# Reading an antibody interface on a bacterial TIR domain-containing protein

The starting design is an antibody Fv, a pair of heavy-chain and light-chain variable domains, seated on a mostly helical surface of a TIR domain-containing protein from Corynebacterium sp. Every structure and change in binding described here is a computed prediction, not a laboratory observation.

Target sequence: MTTTAYYSFHHKNDDHRVRLVHEIDTVTGQPLLEKQEWDRVKAGGNRAVKEWVDEKMSASDVVIVLVGGESAGRHWVGHEIEQAWEDGIPLLGVRIHGLAGAEGEVGEEGEDPFGRVDGVHGVPLFDPTQRDEHGEIDSAATLATLRERLPEWAGQGVIGA

Starting design: VH: QVQLVQSGAEVKKPGASVKVSCKASGYTFRSDLIHWVRQAPGQGLEWMGEISLSIGYENYNEKFKSRVTMTRDTSTSTVYMELSSLRSEDTAVYYCARDILSTNKYLWGQGTTVTVSS VL: DIQMTQSPSSLSASVGDRVTITCRASQGIGGLLAWYQQKPGKAPKLLIYSASSLSTGVPSRFSGSGSGTDFTFTISSLQPEDIATYYCQQYYGDQLTFGQGTKLEIK

Folding the sequences together gives this model.
């Protein structure tokens, strides 16, 4: 019934925003690791990280890249894009810079990460960002839009050719 | 059998640039990382940066960021490291090392000696 | 930038001796620490990753321990072929850094 997603994101920069997305219960994300837990996986070397990623991605209906200000060009984000593309897992992006960070701050709109990975093209990048009447980002409205639209967008992933 | 093959030794003058190649023979491209590490005569190892073969990821040591450029050619499985504005202290052996993401093993190139002299 | 400080910078030991090398990180790195061996004229060789895990094919006389900021590398019984320079290297941050190296010689 509920779509399962593997969320690809920048652990250090976007942690709080990603937790807001993960709380949206119409799409089931992979278990989120706390920083210390992620550091323990990393200590097992790149093989341990890759094994964890591959297991979670293979169990998911779709890979959703959660795009913050610094997501493009991150190694594990790029690897997750490449792996989804090569393995024929539906792939899409969702911008999250409009969601409130830990201090309530909005982020910067980041580069499209799919252009960084050789051979990847045509991947939709959805943007729930809402602005108020003064042109300022409205994080509450952004989250409400994301909550409403995410299950629909999760069905629109593109498979690699 | 499996190894990275680097380009040959270079002799350069101060102010010139050098471009060292590192070819990954016998393997299909993935998001593996290629590191560049140099070692001046009698000195320790110095990490210069890393580049992915197939994804748009580069990360440079801040010390070299203004002088180093790493590029890749996916069709030939080759990465390049270019160091500009050479000085005598850039005389070193330059190694590439492949971090194969499915393992915890590194494959090292044979090293490329770069000599910078007047 | 995470600095790695090795101690000692050089040492001499006899065959059969227990050899210990230490490495200190300028901030906590958990267990994200590797040890490399480099023989003259050769590329470095990974011996230990994750502070204590032996790489495939590495003799059991090599071991590593530690967490946080303080790490130890041990050769339980020194062999003639262990003449080399040893480096620690952190991979906790995006800026990979090596220790200065420890040159090991046989008396």

Numbering runs sequentially along each chain and follows no antibody convention. The heavy-chain loops CDR-H1 and CDR-H2 cover target H75, H79 and E82 and reach toward R116 and D118, while CDR-H3 meets target N46 and R47. The light chain lies mainly against target K42, A43 and G44.

## CDR-H3 and the neighboring light chain

Q: Round 1 makes the heavy-chain substitution L101→E. The leucine rests against target N46, H75, W76 and H79 and shares a backbone hydrogen bond with R47. What does glutamate do here?

A: It is predicted to weaken binding, so the start remains the running best. Glutamate only grazes target R47, and hydrogen bonds from heavy-chain N104 to target G44 and light-chain S50 to target A43 disappear. A carboxylate probably makes a poor replacement for a nonpolar surface among these rings.

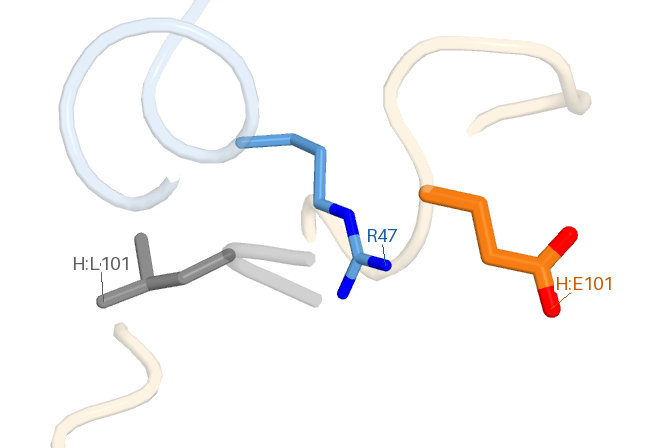
Heavy-chain L101→E near target R47, with the old side chain gray, the new one orange and the target blue. Here and below, any dashes link polar atoms that lie close in one sampled model; only those that persist from model to model count as bonds in the text.

Q: Heavy-chain D99 hydrogen-bonds to target N46. What happens in round 2, with D99→G?

A: The predicted loss is large, and aspartate stays. The variant cannot be placed reliably on the target. Glycine removes the bonding side chain and may also loosen the base of CDR-H3.

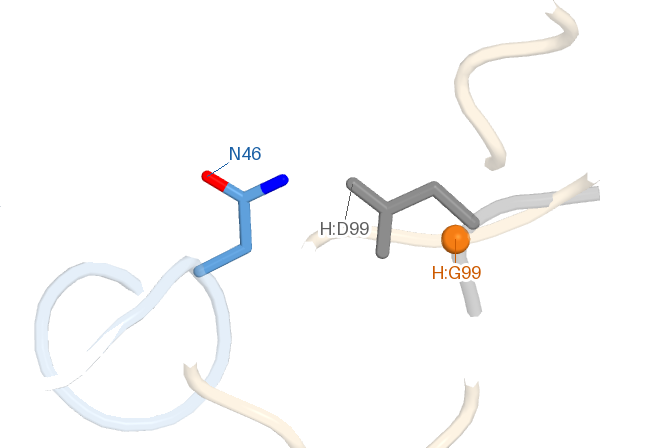
Heavy-chain D99→G beside target N46.

Q: Round 3 tries light-chain G31→S, at a position that just brushes target A43. How does it rank?

A: Higher, and it becomes the running best. Serine touches A43 just as faintly, so the contacts do not explain the gain. Replacing a flexible glycine may steady CDR-L1.

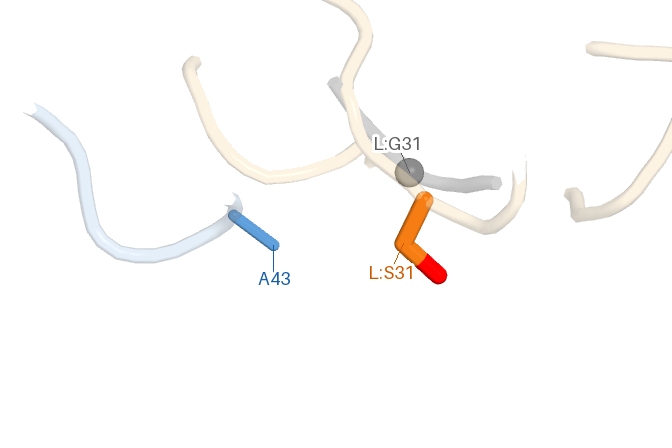
Light-chain G31→S beside target A43.

## Around target H75 and the flanking contacts

Q: Heavy-chain I55 nestles against target H75, G78 and V117. How does I55→D fare in round 4?

A: It ranks far lower and is dropped. No dependable bound arrangement emerges. Target G78 and V117 offer a largely nonpolar surface, where aspartate would probably shed water with little compensation.

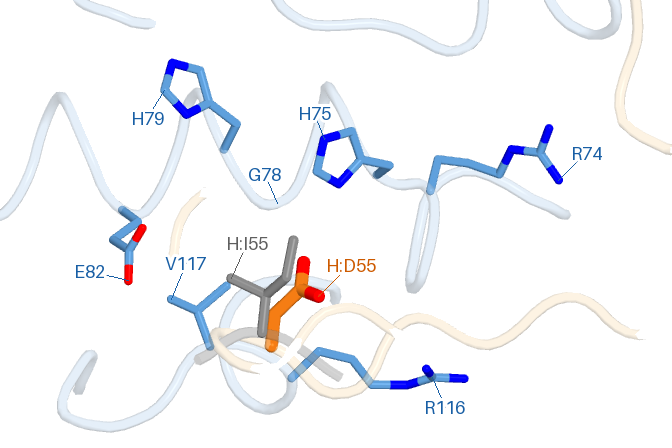
Heavy-chain I55→D among target residues including H75, G78, E82 and V117.

Q: Heavy-chain L33 also leans on target H75. What follows from L33→P in round 5?

A: Binding is predicted to weaken sharply, and leucine is retained. The modelled complex is too uncertain to read contacts from. Proline restricts the backbone and lacks an amide hydrogen, so it may distort CDR-H1.

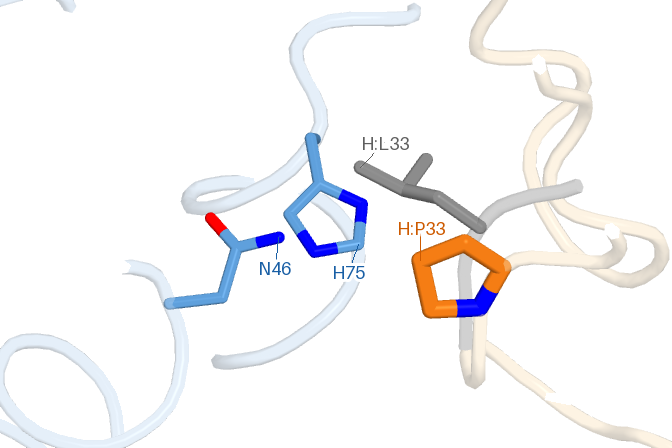
Heavy-chain L33→P with target N46 and H75.

Q: Round 6 pairs heavy-chain G56→I with light-chain G30→A. The first glycine hydrogen-bonds to target R116 through its backbone; the second has no consistent partner. What comes of adding side chains?

A: A predicted gain, and both are carried forward. Isoleucine keeps the backbone bonds and lies against target R116, while alanine meets target D39. Heavy-chain F29 now touches target K50, and heavy-chain R30 reaches target E82 and E86. In exchange, heavy-chain S54 and R72 lose their links to target D118, and heavy-chain S31 loses its backbone bond to target E82. Added contact surface plausibly helps, but neither substitution can be credited alone.

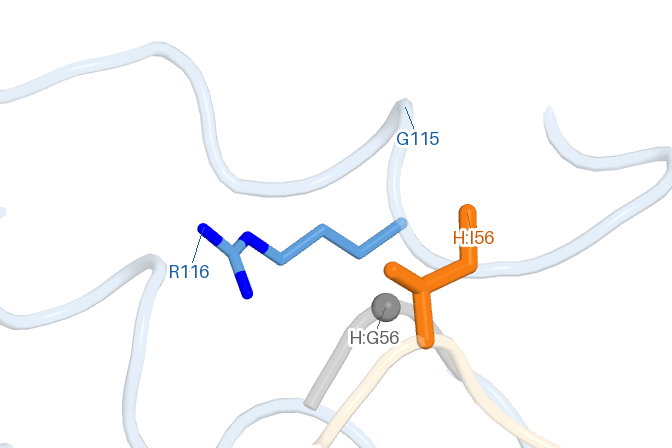
Heavy-chain G56→I beside target G115 and R116.

Q: Heavy-chain S54 hydrogen-bonds to target E82, and light-chain Y92 to target K35. What if round 7 makes both S54→V and Y92→N?

A: The pair ranks far below the running best and is discarded. Valine only skims target E82 and D118, and asparagine scarcely reaches target K42. Both hydrogen bonds are gone, which may outweigh a new salt bridge between heavy-chain R30 and target E82.

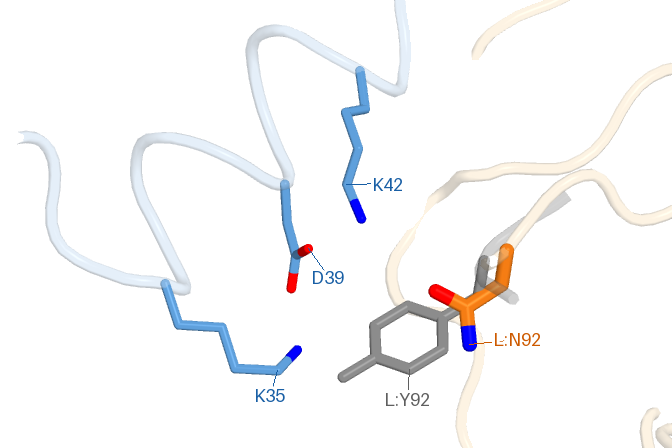
Light-chain Y92→N with target K35, D39 and K42.

Q: Round 8 combines heavy-chain S31→L and Y57→Q. The serine hydrogen-bonds to target H79 and E82, and through its backbone to H75; the tyrosine rests on H75. Where does the pair rank?

A: Far lower, so neither is kept. There is no trustworthy placement to inspect. Removing a small hydrogen-bonding group, an aromatic face, or both could be responsible.

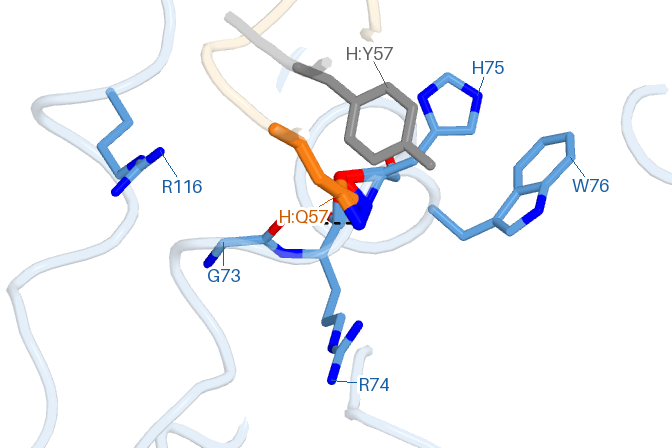
Heavy-chain Y57→Q near target G73, R74, H75, W76 and R116.

Q: Round 9 applies heavy-chain L33→P to the running best from round 6, where the leucine still touches target H75. What happens in this background?

A: There is a predicted loss, milder than before, and leucine stays. Proline keeps the H75 contact, and the backbone bonds from heavy-chain S31 to target E82 and heavy-chain S54 to target D118 return. However, heavy-chain R30 leaves target E82 and E86, and heavy-chain S31 no longer presses against target H79. The shifts suggest an altered CDR-H1 shape.

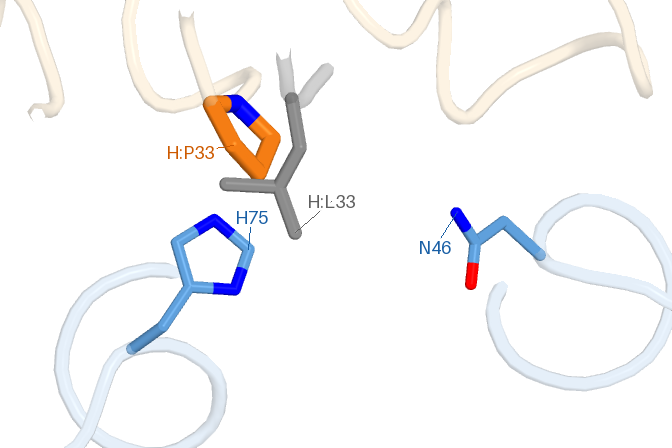
Heavy-chain L33→P beside target N46 and H75.

Q: Heavy-chain L33 sits against target H75, and light-chain S50 against target A43. How does round 10 turn out, with L33→I and S50→W?

A: It is predicted to weaken binding greatly and is set aside. Both contacts survive, and tryptophan also reaches target R40. Yet heavy-chain D99 trades its bond to target N46 for one to the R47 backbone, and light-chain A30 leaves target D39. Tryptophan's bulk or isoleucine's branching near the backbone may shift the fit.

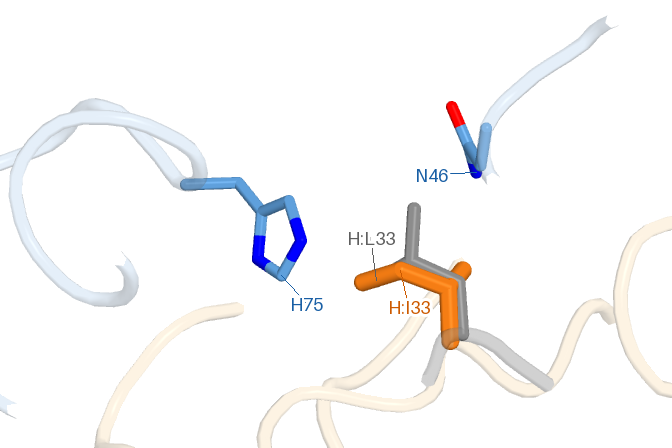
Heavy-chain L33→I with target N46 and H75.

## CDR-H3 along target G44 to R47

Q: In the running best, heavy-chain L101 now lies against target G44 and G45. What does L101→Y bring in round 11?

A: It is predicted to strengthen binding, giving a new running best. Tyrosine settles against target N46, although heavy-chain R30 loses close contact with target E82. Taken with round 1, this suggests that a large, uncharged side chain suits the position.

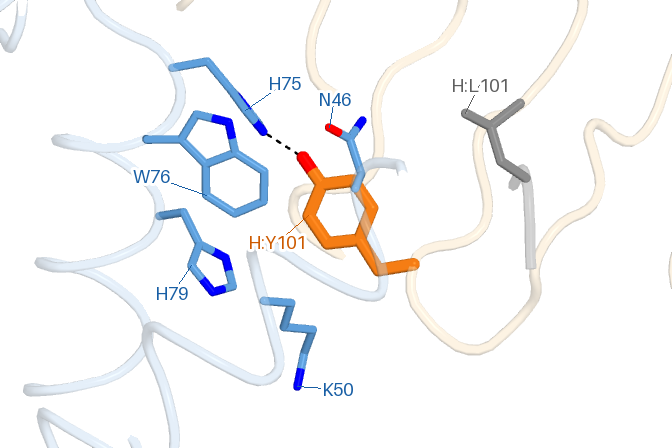
Heavy-chain L101→Y with target N46, K50, H75, W76 and H79.

Q: Round 12 joins heavy-chain N104→D with light-chain Q95→S. The asparagine now only grazes target R47, and the glutamine has no lasting target contact. Does the ranking move?

A: The pair ranks higher, and both substitutions are kept. Aspartate remains at the fringe of R47, and serine finds no steady partner. Attraction between the new negative charge and the arginine is plausible, but the contacts show no cause, and the two effects cannot be separated.

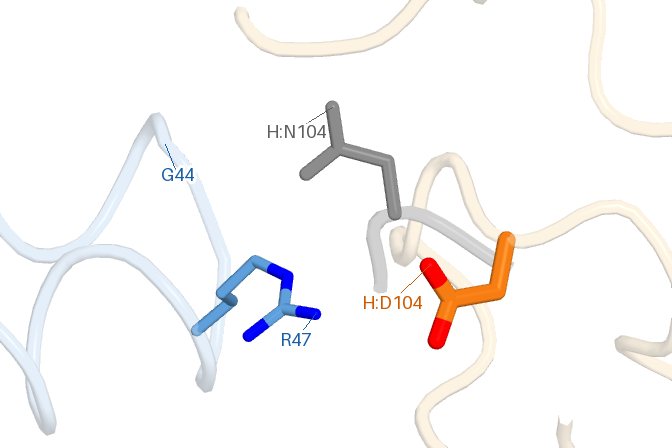
Heavy-chain N104→D near target G44 and R47.

## CDR-H1, CDR-H2 and their neighbors

Q: Heavy-chain S31 bonds to target H75 and H79, and light-chain Y92 to target K35. What do S31→W and Y92→W do in round 13?

A: They bring a predicted loss and are not carried forward. The heavy-chain tryptophan spreads over target K50, V53, W76, H79 and E80 and bonds to N46 and Q83, while the light-chain one just brushes target D39 and K42. The original hydrogen bonds vanish, and heavy-chain F29 leaves target W76 and H79. The new surface apparently fails to repay what is displaced.

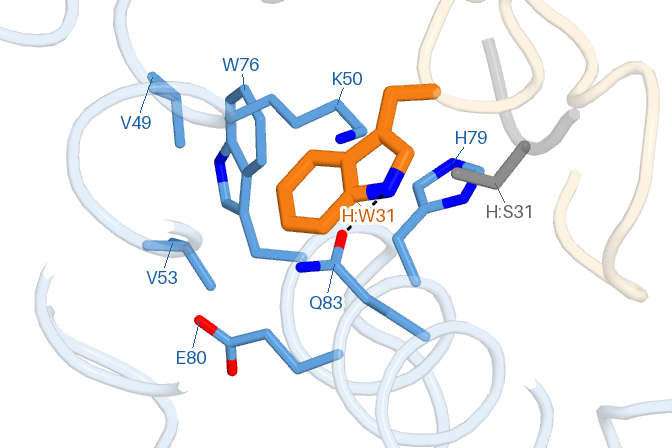
Heavy-chain S31→W among target residues including K50, V53, W76, H79 and Q83.

Q: Round 14 pairs heavy-chain Y57→A with light-chain Y92→W. The first tyrosine covers target G73, R74 and H75; the second bonds to target K35. What is the result?

A: A large predicted loss, leaving the running best unchanged. Alanine reaches only G73, tryptophan makes glancing contacts without the K35 bond, and heavy-chain F29 leaves target N46, W76 and H79. Round 13 shares Y92→W and loses less, which suggests, without isolating it, that the heavy-chain Y57 ring matters.

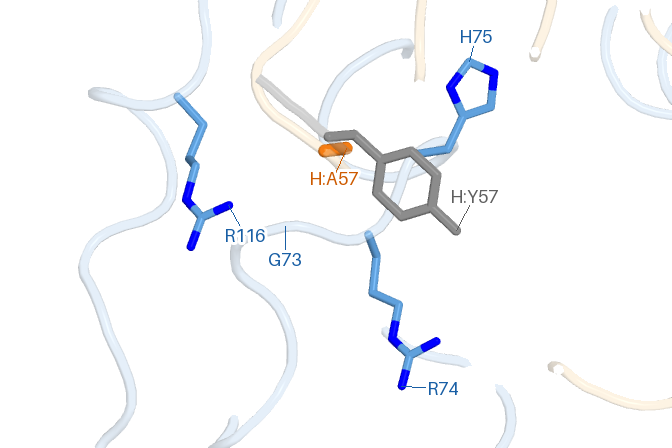
Heavy-chain Y57→A with target G73, R74, H75 and R116.

Q: Heavy-chain S52 hardly reaches target H75. How does the larger side chain of S52→Y fare in round 15?

A: It ranks far lower, so serine stays. Tyrosine does lie against H75, and heavy-chain S54 regains its backbone bond to target D118, but heavy-chain F29 loses target N46, K50 and W76. The ring may wedge CDR-H1 out of position.

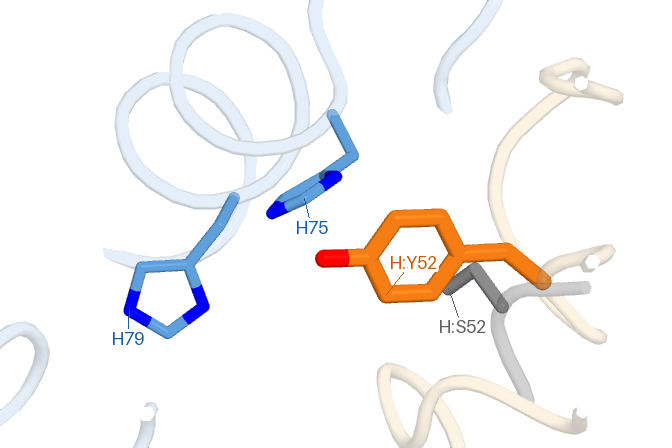
Heavy-chain S52→Y beside target H75 and H79.

Q: Round 16 makes heavy-chain R30→S and Y101→R. The existing arginine now forms salt bridges with target E82 and E86, and the tyrosine rests on target G45. What does relocating a positive charge do?

A: Predicted binding weakens substantially, and both are dropped. No reliable complex is available to explain why. Serine cannot form those salt bridges, and the new arginine may be repelled by target K42 and R47; either could contribute.

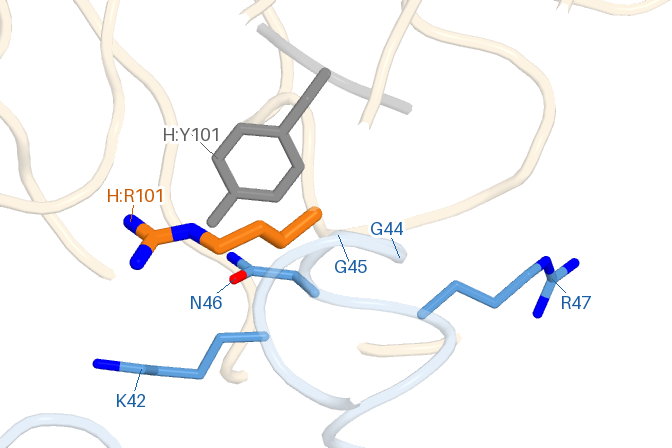
Heavy-chain Y101→R with target K42, G44, G45, N46 and R47.

Q: Heavy-chain D32 has only faint contact with target N46 and H75. What does D32→L do in round 17?

A: The variant ranks lower, and aspartate remains. Leucine finds no steady partner. Heavy-chain S31 gains a bond to target E82, but heavy-chain F29 leaves target N46, W76 and H79. Aspartate may help indirectly, by supporting the loop's shape.

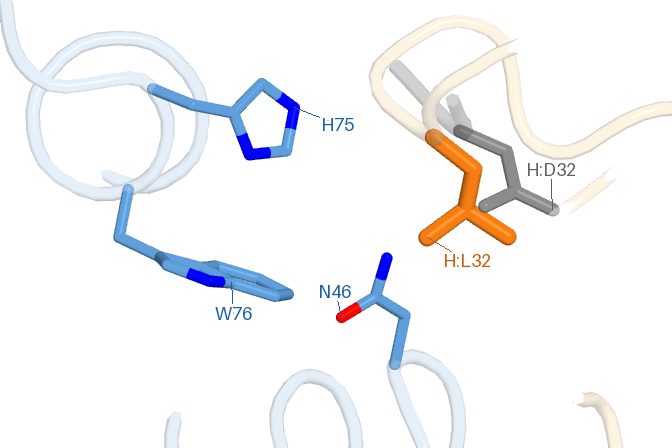
Heavy-chain D32→L near target N46, H75 and W76.

## The whole interface

The overall best is the design from round 12, which ranks far higher than the start and has a confidently predicted interface. It carries heavy-chain G56→I, L101→Y and N104→D, with light-chain G30→A, G31→S and Q95→S.

Final design: VH: QVQLVQSGAEVKKPGASVKVSCKASGYTFRSDLIHWVRQAPGQGLEWMGEISLSIIYENYNEKFKSRVTMTRDTSTSTVYMELSSLRSEDTAVYYCARDIYSTDKYLWGQGTTVTVSS VL: DIQMTQSPSSLSASVGDRVTITCRASQGIASLLAWYQQKPGKAPKLLIYSASSLSTGVPSRFSGSGSGTDFTFTISSLQPEDIATYYCQQYYGDSLTFGQGTKLEIK

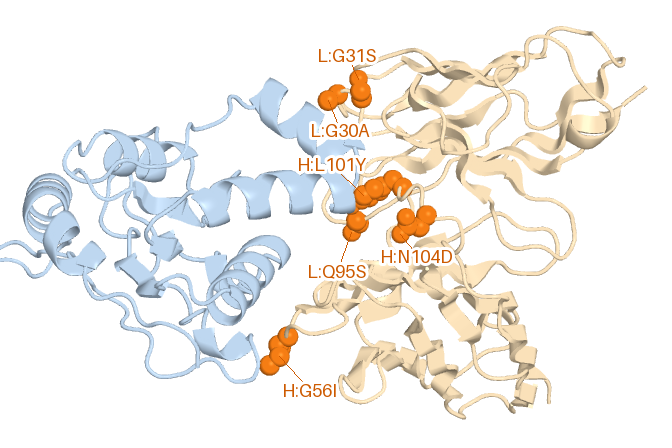
The final complex, with the target pale blue, the binder pale orange and side chains that differ from the start as orange spheres.

What does this target want from a binder? The predictions favor nonpolar and aromatic side chains around target H75, supplied by heavy-chain L33, I55 and Y57. Heavy-chain F29 covers target W76 and H79, heavy-chain I56 lies along target R116, and a large uncharged residue at heavy-chain 101, tyrosine being the best tried, sits by target G45 and N46.

Around these, the favored design matches polar groups to their partners. Heavy-chain R30 pairs with target E82 and E86, while heavy-chain S31, S54 and D99 bond to target H79, E82 and N46, respectively. Light-chain L32, Y49 and Y91 cover the stretch around target A43, light-chain Y92 bonds to target K35, and light-chain D94 pairs with target R74.

The predictions disfavor acidic residues at heavy-chain 55 and 101 and, on the same chain, leucine at 32, proline at 33, tyrosine at 52 and glycine at 99. Extra contact alone is no guide: added bulk tends to rank lower when it costs established hydrogen bonds or dislodges heavy-chain F29.